# Fitting an antibody to a mixed surface on an immunoglobulin V-set domain

How can a binder cover a nonpolar patch while also satisfying the charged and polar groups around it? This site combines valine, leucine, proline and cysteine with several glutamates and a lysine. Burying the first group is generally favorable, but the second needs partners to replace any water it loses.

The target is an immunoglobulin V-set domain-containing protein from Percomorphaceae, possibly a single domain of it, and the binder is an antibody Fv. All structures and binding outcomes here come from computation rather than measurement.

Target sequence: MQSKDVVQVTWHKVLPDREETLASYTSRYGKRVNPAFKDKVGFTDAGLQNSSIFIRNVTEEDEGCYLCLFNADPEGALTGKTCLQVYGKNQPTSHKLC

Starting design: VH: QVQLVQSGAEVKKPGSSVKVSCKASGYFFEFFNINWVRQAPGQGLEWMGWILPFNGNTYYNPKFKGRVTITADKSTSTAYMELSSLRSEDTAVYYCARRFGTDGMAYWGQGTTVTVSS VL: DIVMTQSPDSLAVSLGERATINCRSSQSLVGSSGNSRLEWYQQKPGQPPKLLIYKASTRASGVPDRFSGSGSGTDFTLTISSLQAEDVAVYYCFHHFNGSRTFGGGTKVEIK

A model of the two together, with the target as the first chain:
């Protein structure tokens, strides 16, 4: 995210009936990973203004679409999207999300 | 409530094409694979292919050897399956179904009967 | 191509008795998670298929407890512990391994 002042980013997995939060990064509270995904999600080594996460040890259970929601001053709410498709044996070992 | 509503029955001549639509509602259309499955009279189920509407990626059953084309229109939340060079053995009910990852195809369209006859 | 073989082709079972349907794949269906990429579907005349079981043994939402799936790798079983009249249908196994997908030939279950 290259907006002027990103103050919060949250990352979500899109499920059939809801969006499940994977992680957040805020100026006040820093990096937080949903405990249910602690072994699955990591942060890249970038600050809040350029933050991203990745999925470790990708399996077919990780297939799906993911949202990153940015709150930035003055742009307001911005959304990034990416989808991971997993075909079994020839899948990447990790996958960077927006 | 998740719904998949398909277009109506079609009667076609050999050598022509058919395009069946599948209009989705009640969920975020672009994020979930749509599969197409057919069933000839008195026969079993046959998978034809899938699409992820987000990026248009498709995977096809090689049995159809390029005769099938699956597309999606995100603006109308509608998936399409087009089968070309129709033969009498393509007479079948055609279904669309939504899949989420490894959780299977829990939501199905009502089916579209396509009859190919001379 | 992964071949899915179901047996038997048809099965007649008395009400309240156990029905057992077998499915074999020509290759292992175990994915990188360790789960088998195998599903079971029920189809009644004039209706679309209904998902019963996914990941070989997980019951889909709303599916009665009498339906269970077992097996891993290449050999799988669908069991109906106490057959009910509404269970008369054709049952299909289905794999979704390596992007490809194939149904088994189906097993017709009837009341004896």
């Amino acid at each position: 995210m290259q907006s002027k002042d990103v103050v919060q980013v949250t990352w979500h997995k899109v499920l059939p009936d809801r969006e499940e939060t994977l992680a957040s990064y805020t100026s006040r509270y820093g990096k937080r990973v949903n405990p249910a995904f602690k072994d699955k999600v990591g942060f890249t080594d970038a600050g809040l203004q350029n933050s991203s996460i990745f999925i470790r040890n990708v399996t077919e259970e990780d297939e799906g679409c993911y949202l990153c929601l940015f709150n930035a001053d003055p742009e307001g709410a911005l959304t990034g999207k990416t989808c991971l498709q997993v075909y079994g044996k020839n899948q990447p070992t990790s996958h960077k999300l927006c | 409530q998740v719904q998949l509503v398909q277009s109506g029955a079609e009667v076609k001549k050999p050598g022509s094409s058919v395009k069946v639509s599948c209009k989705a509602s009640g969920y975020f259309f672009e994020f979930f694979n749509i599969n197409w499955v057919r069933q000839a009279p008195g026969q079993g189920l046959e998978w034809m292919g899938w699409i992820l509407p987000f990026n248009g990626n498709t995977y096809y059953n090689p049995k159809f050897k390029g005769r099938v084309t699956i597309t999606a229109d995100k603006s109308t939340s509608t998936a399409y399956m087009e089968l070309s060079s129709l033969r009498s053995e393509d007479t079948a009910v055609y279904y669309c179904a939504r899949r989420f990852g490894t959780d299977g195809m829990a939501y199905w369209g009502q089916g579209t009967t396509v009859t190919v006859s001379s | 191509d992964i071949v899915m073989t179901q047996s038997p082709d048809s099965l007649a079972v008395s009400l309240g008795e156990r029905a057992t349907i077998n499915c074999r794949s020509s290759q292992s269906l175990v994915g990188s998670s360790g789960n088998s990429r195998l599903e079971w579907y029920q189809q009644k005349p004039g209706q679309p298929p209904k998902l019963l079981i996914y990941k070989a043994s997980t019951r889909a939402s709303g599916v009665p407890d009498r339906f269970s799936g077992s097996g891993s790798g290449t050999d799988f079983t669908l069991t109906i512990s106490s057959l009910q009249a509404e269970d008369v249908a054709v049952y299909y196994c289905f794999h979704h391994f390596n992007g490809s997908r194939t149904f088994g030939g189906g097993t017709k279950v009837e009341i004896k």

HC and LC mark the binder's heavy and light chains, each numbered sequentially rather than by an antibody scheme.

In the starting model, HC Phe31, Phe32, Leu52, Phe54 and Phe100 lie against the target's strands and an adjoining loop. LC CDR-L1 and CDR-L2 face the helical turn that carries target Glu60 and Glu61. Each mutant is made from the working design, the best so far, and compared with it.

## 1. What happens with HC F32I and LC G31L?

The mutant is predicted to bind much more weakly, so the starting design stays. HC Phe32, in CDR-H1, rests on target Val14, Leu15 and Pro16, while LC Gly31, in CDR-L1, only grazes target Glu60. The mutant has no reliable modelled placement, so its contacts are unknown. Isoleucine may cover the patch less well than a flat ring, or leucine may crowd the glycine's loop.

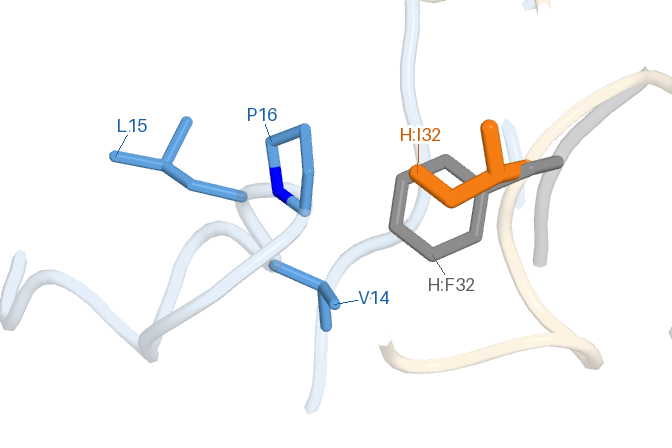
HC F32I beside target Val14, Leu15 and Pro16, with the old side chain gray, the new one orange and the target's residues blue. These views use one predicted model apiece and draw its polar contacts as dashes; some don't hold up in repeat predictions, and the text doesn't count them.

## 2. How do HC T102V and LC G99N fare?

Predicted binding is about the same, and neither substitution is kept. In CDR-H3, HC Thr102 lies against target Glu60 and hydrogen-bonds to target Glu61. Valine, similar in shape but without a hydroxyl, keeps the packing and loses the bond. In CDR-L3, LC Asn99 settles against target Tyr87, which glycine hardly reaches. Either the changes both matter little or they offset each other.

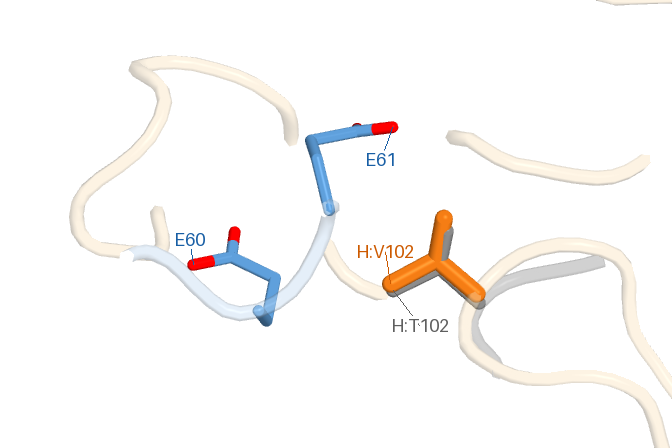
HC T102V with target Glu60 and Glu61.

## 3. What follows from HC F54E with LC G99F?

This pair is expected to bind far more weakly and is set aside. HC Phe54, in CDR-H2, covers target Lys81 and Cys83 on a strand, and LC Gly99 sits at the fringe of target Tyr87. No dependable complex emerges for the mutant. Glutamate could in principle pair with the lysine, but it gives up a ring suited to lysine's hydrocarbon stem and to cysteine. The added bulk in CDR-L3 could also be responsible.

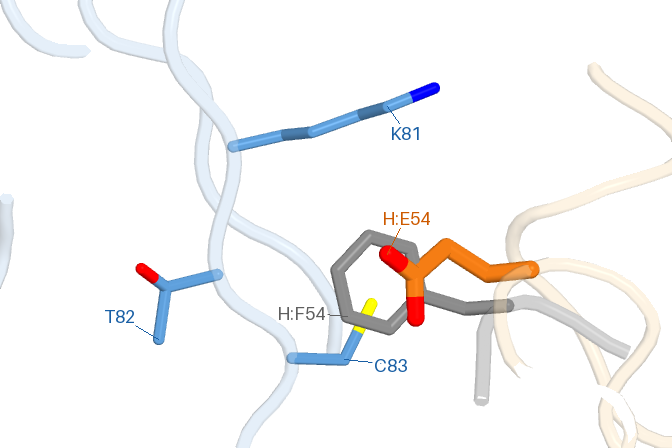
HC F54E with target Lys81, Thr82 and Cys83.

## 4. What do HC R98I and HC T102H do together?

With both CDR-H3 substitutions, the Fv is predicted to bind much more weakly, and the working design stands. HC Arg98 only brushes target Pro16, whereas HC Thr102 engages target Glu60 and Glu61. The mutant's position is too uncertain to show new contacts. Arginine may support the loop's shape, or histidine may be too large for threonine's place.

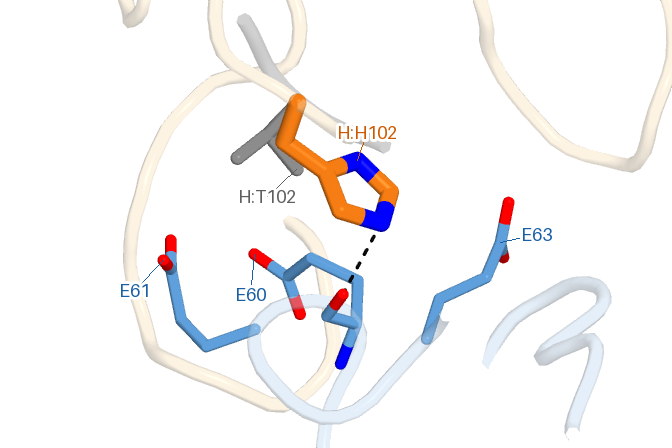
HC T102H near target Glu60, Glu61 and Glu63.

## 5. How does HC F54W with LC G31T compare?

It is computed to bind far more weakly and is not kept. The original residues meet target Lys81 and Cys83 (HC Phe54) and, faintly, target Glu60 (LC Gly31), but their replacements cannot be placed with confidence. Tryptophan remains aromatic yet may be too broad here. Alternatively, threonine may restrict a backbone that needs glycine's freedom.

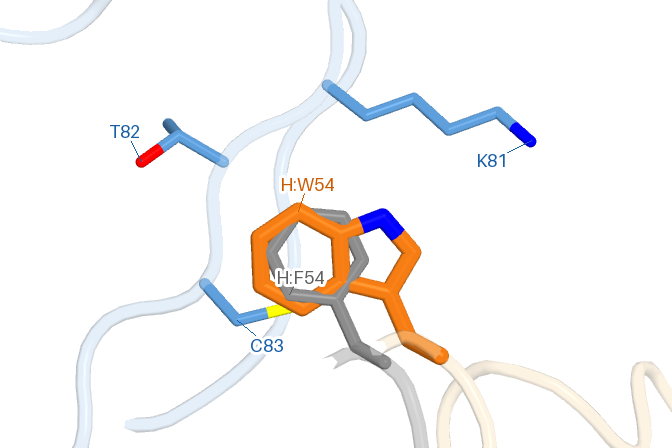
HC F54W with target Lys81, Thr82 and Cys83.

## 6. What is the effect of HC L52V and LC G31D?

The mutant is predicted to bind much more weakly, leaving the working design unchanged. HC Leu52, in CDR-H2, sits against target Cys83 and Gln85, and the shorter valine may fall short of them. Aspartate at LC 31 would put a negative charge near target Glu60. Both explanations are inferences, since the mutant yields no trustworthy bound structure.

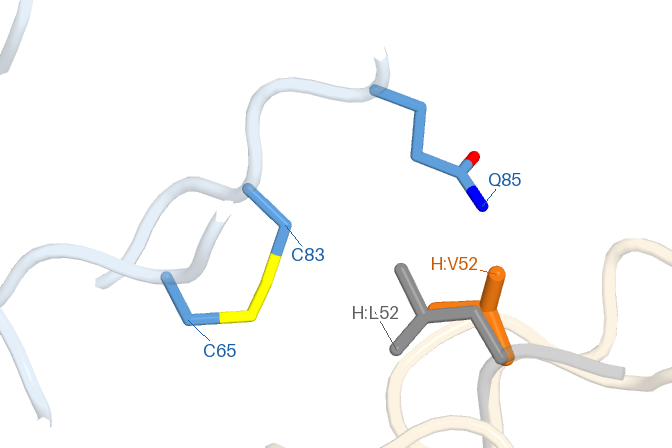
HC L52V, laid onto the earlier design's pose, with target Cys65, Cys83 and Gln85.

## 7. What happens with HC F28R and HC T102V?

This mutant is predicted to bind more tightly and becomes the working design, with both substitutions. In CDR-H1, HC Phe28 makes only glancing contact with target Val14 and Glu19, while arginine forms a salt bridge to that glutamate. HC Val102 again keeps the packing on target Glu60 and gives up the hydrogen bond to target Glu61. Since the valine is also part of the neutral mutant 2, the salt bridge is the likelier cause, although F28R is not tested alone.

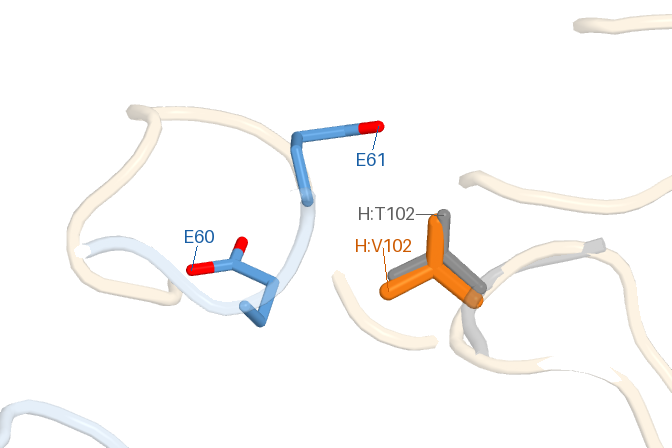
HC T102V beside target Glu60 and Glu61.

## 8. What does LC S33N do alone?

It is predicted to make the Fv bind far more weakly, so serine stays. LC Ser33, in CDR-L1, nestles against target Thr59 and hydrogen-bonds with target Glu60, partly through backbone. The asparagine mutant has no convincing docked arrangement. This suggests a close fit at the start of the helical turn, where a short hydroxyl works and a longer amide does not, although both are polar.

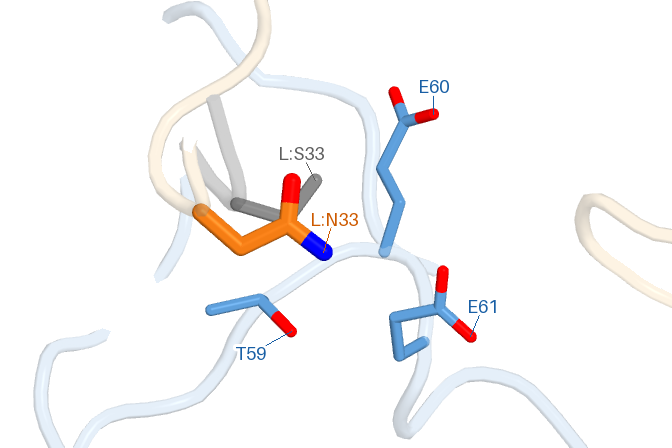
LC S33N with target Thr59, Glu60 and Glu61.

## 9. How do HC E30Y and LC G31P fare?

The pair is expected to bind much more weakly and is dropped. HC Glu30, in CDR-H1, loses its salt bridge to target Lys81, and neither new residue holds a consistent contact. Beside the proline, LC Ser32 loses its packing on target Thr59 and its hydrogen bonds to target Glu60.

Gains elsewhere, including a salt bridge from LC Arg37 to target Glu60, do not compensate. The missing charge and a proline-distorted loop are both plausible causes.

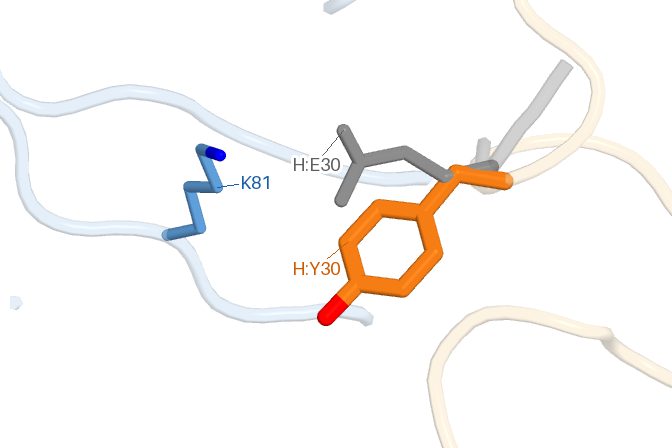
HC E30Y with target Lys81.

## 10. What follows from HC F31W?

The tryptophan mutant is predicted to bind far more weakly, and phenylalanine is retained. HC Phe31, in CDR-H1, sits among target Val14, Cys65, Leu67 and Lys81. Tryptophan keeps these neighbors and adds target Cys83. However, HC Glu30 loses its salt bridge to target Lys81, HC Trp50 leaves target Tyr87, and HC Phe54 leaves target Thr82. The larger ring seems to fit only at the expense of the surrounding interface.

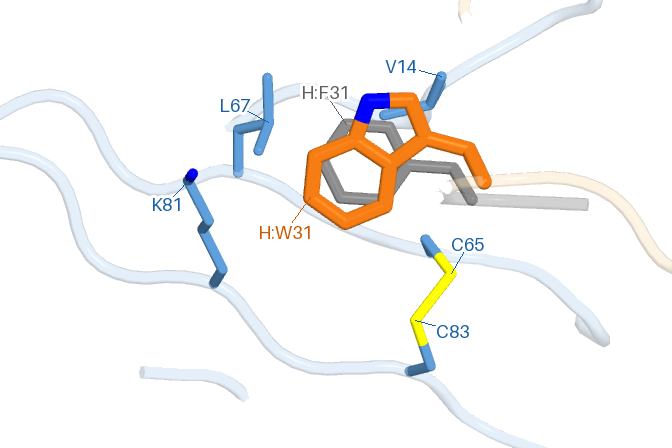
HC F31W among target Val14, Cys65, Leu67, Lys81 and Cys83.

## 11. What do HC F100Y and LC K55R do together?

They give an Fv predicted to bind more tightly, and both enter the working design. In CDR-H3, HC Tyr100 keeps phenylalanine's contact with target Leu15 and Pro16 and adds a hydrogen bond to the backbone of target Val14. In CDR-L2, LC Arg55 preserves lysine's salt bridge to target Glu61.

Elsewhere, HC Phe31 reaches target Cys83 and HC Asn55 hydrogen-bonds to target Gln85, although HC Arg28 comes near the like charge of target Lys81. Both substitutions conserve the old chemistry while adding hydrogen-bonding capacity, and either could supply the gain.

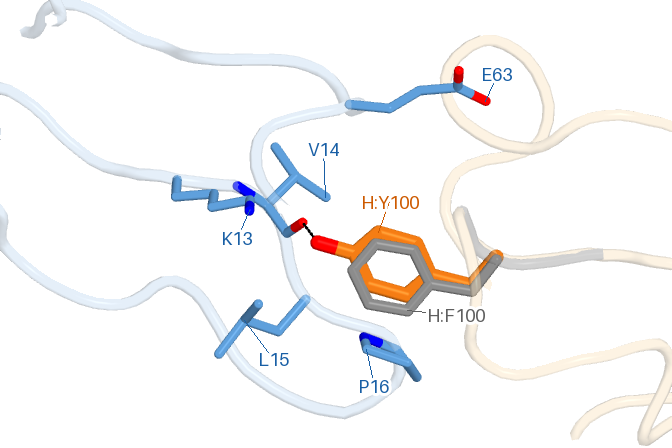
HC F100Y with target Lys13, Val14, Leu15, Pro16 and Glu63.

## 12. How does HC L52H with HC Y100V compare?

It is computed to bind more weakly and is not carried forward. HC His52 contacts target Cys83 and Gln85, as leucine does. HC Val100 still reaches target Pro16 but loses target Leu15 and the bond to the target's Val14 backbone. The contacts just gained by HC Phe31 and HC Asn55 also disappear. Valine's shorter reach is a reasonable explanation, though histidine's polarity may contribute.

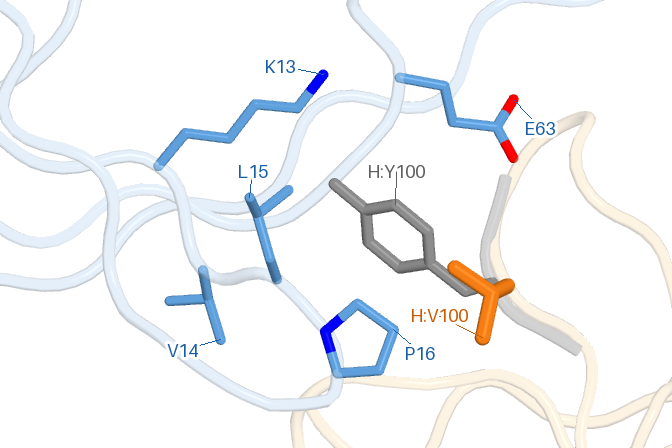
HC Y100V with target Lys13, Val14, Leu15, Pro16 and Glu63.

## 13. What is the effect of LC R101Q?

The mutant is predicted to bind more tightly and becomes the working design. Neither residue at this CDR-L3 position makes a lasting target contact, so direct contacts do not explain the result.

Elsewhere, LC Arg37 gains a hydrogen bond to the backbone of target Val86, and LC Phe97 gains a backbone-to-backbone bond with target Gly88. HC Arg28 is no longer close to target Lys81, while HC Phe31 loses target Cys83 and HC Asn55 loses target Gln85. Glutamine may act indirectly, letting the light-chain loops settle against the target.

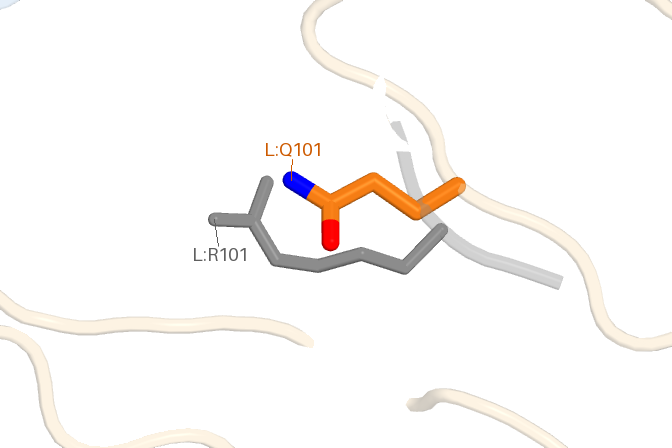
LC R101Q, with no target residue near enough to be drawn.

## 14. What happens with HC F31T and LC G99T?

This mutant is expected to bind much more weakly, and the working design stands. HC Thr31 still meets target Val14, Cys65 and Lys81 but misses target Leu67, while LC Thr99 gains packing on target Tyr87. Target Gln85 trades its hydrogen bond with HC Asn57 for one with HC Asn33, and HC Arg28 again nears target Lys81. Small, polar threonine probably fills the phenylalanine's nonpolar seat poorly, though the substitutions are not separated.

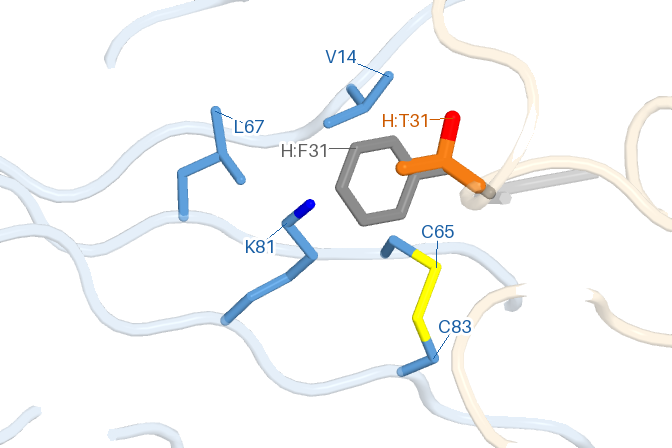
HC F31T among target Val14, Cys65, Leu67, Lys81 and Cys83.

## 15. How do HC F31G and LC G99L fare?

The pair is predicted to bind far more weakly, and neither is kept. Without a side chain, HC Gly31 merely skims target Cys65. LC Leu99 rests on target Tyr87, but the Fv shifts and HC Tyr59 loses its own contact with that tyrosine. Removing the ring likely removes an anchor, and leucine may add to the displacement.

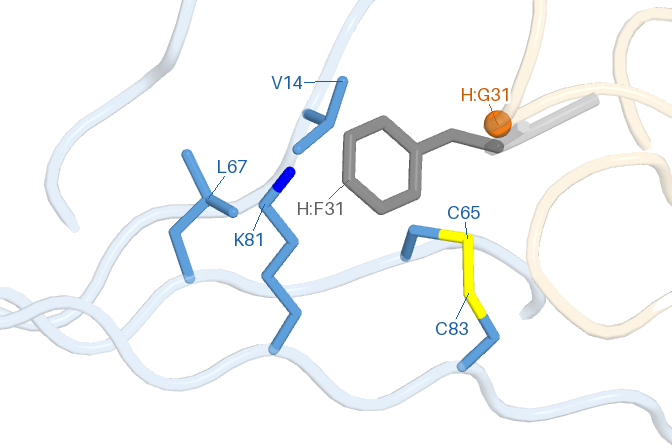
HC F31G among target Val14, Cys65, Leu67, Lys81 and Cys83.

## What this target wants from a binder

The best design is mutant 13, which carries HC F28R, F100Y and T102V with LC K55R and R101Q. It is predicted to bind much more tightly than the start, and its interface is modelled with confidence.

Final design: VH: QVQLVQSGAEVKKPGSSVKVSCKASGYRFEFFNINWVRQAPGQGLEWMGWILPFNGNTYYNPKFKGRVTITADKSTSTAYMELSSLRSEDTAVYYCARRYGVDGMAYWGQGTTVTVSS VL: DIVMTQSPDSLAVSLGERATINCRSSQSLVGSSGNSRLEWYQQKPGQPPKLLIYRASTRASGVPDRFSGSGSGTDFTLTISSLQAEDVAVYYCFHHFNGSQTFGGGTKVEIK

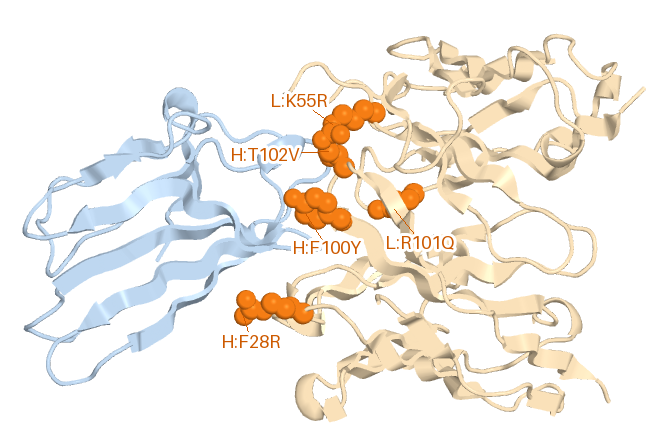
The whole final complex, with the target pale blue, the binder pale orange and the side chains that differ from the start as orange spheres.

The predictions favor a nonpolar center of closely matched size. The clearest case is HC Phe31, where tryptophan alone is costly and mutants carrying smaller residues also fare badly. HC Phe32, Leu52 and Phe54 appear worth keeping, although that evidence comes from paired substitutions. An aromatic ring seems to suit HC 100. In the final model it retains only its packing on target Pro16, so tyrosine's hydrogen bond is uncertain.

Around this center, the predictions favor complementary charges: HC Arg28 for target Glu19, HC Glu30 for target Lys81, and LC Arg55 for target Glu61. Target Thr59 and Glu60 are met by the small hydroxyls of LC Ser32 and Ser33. Away from direct contact, glutamine is preferred to arginine at LC 101.

The predictions argue against resizing the central phenylalanines, giving up the salt bridges or lengthening LC Ser33. They also suggest leaving LC Gly31 alone: every mutant that replaces it is predicted to bind far more weakly, though each carries a second substitution.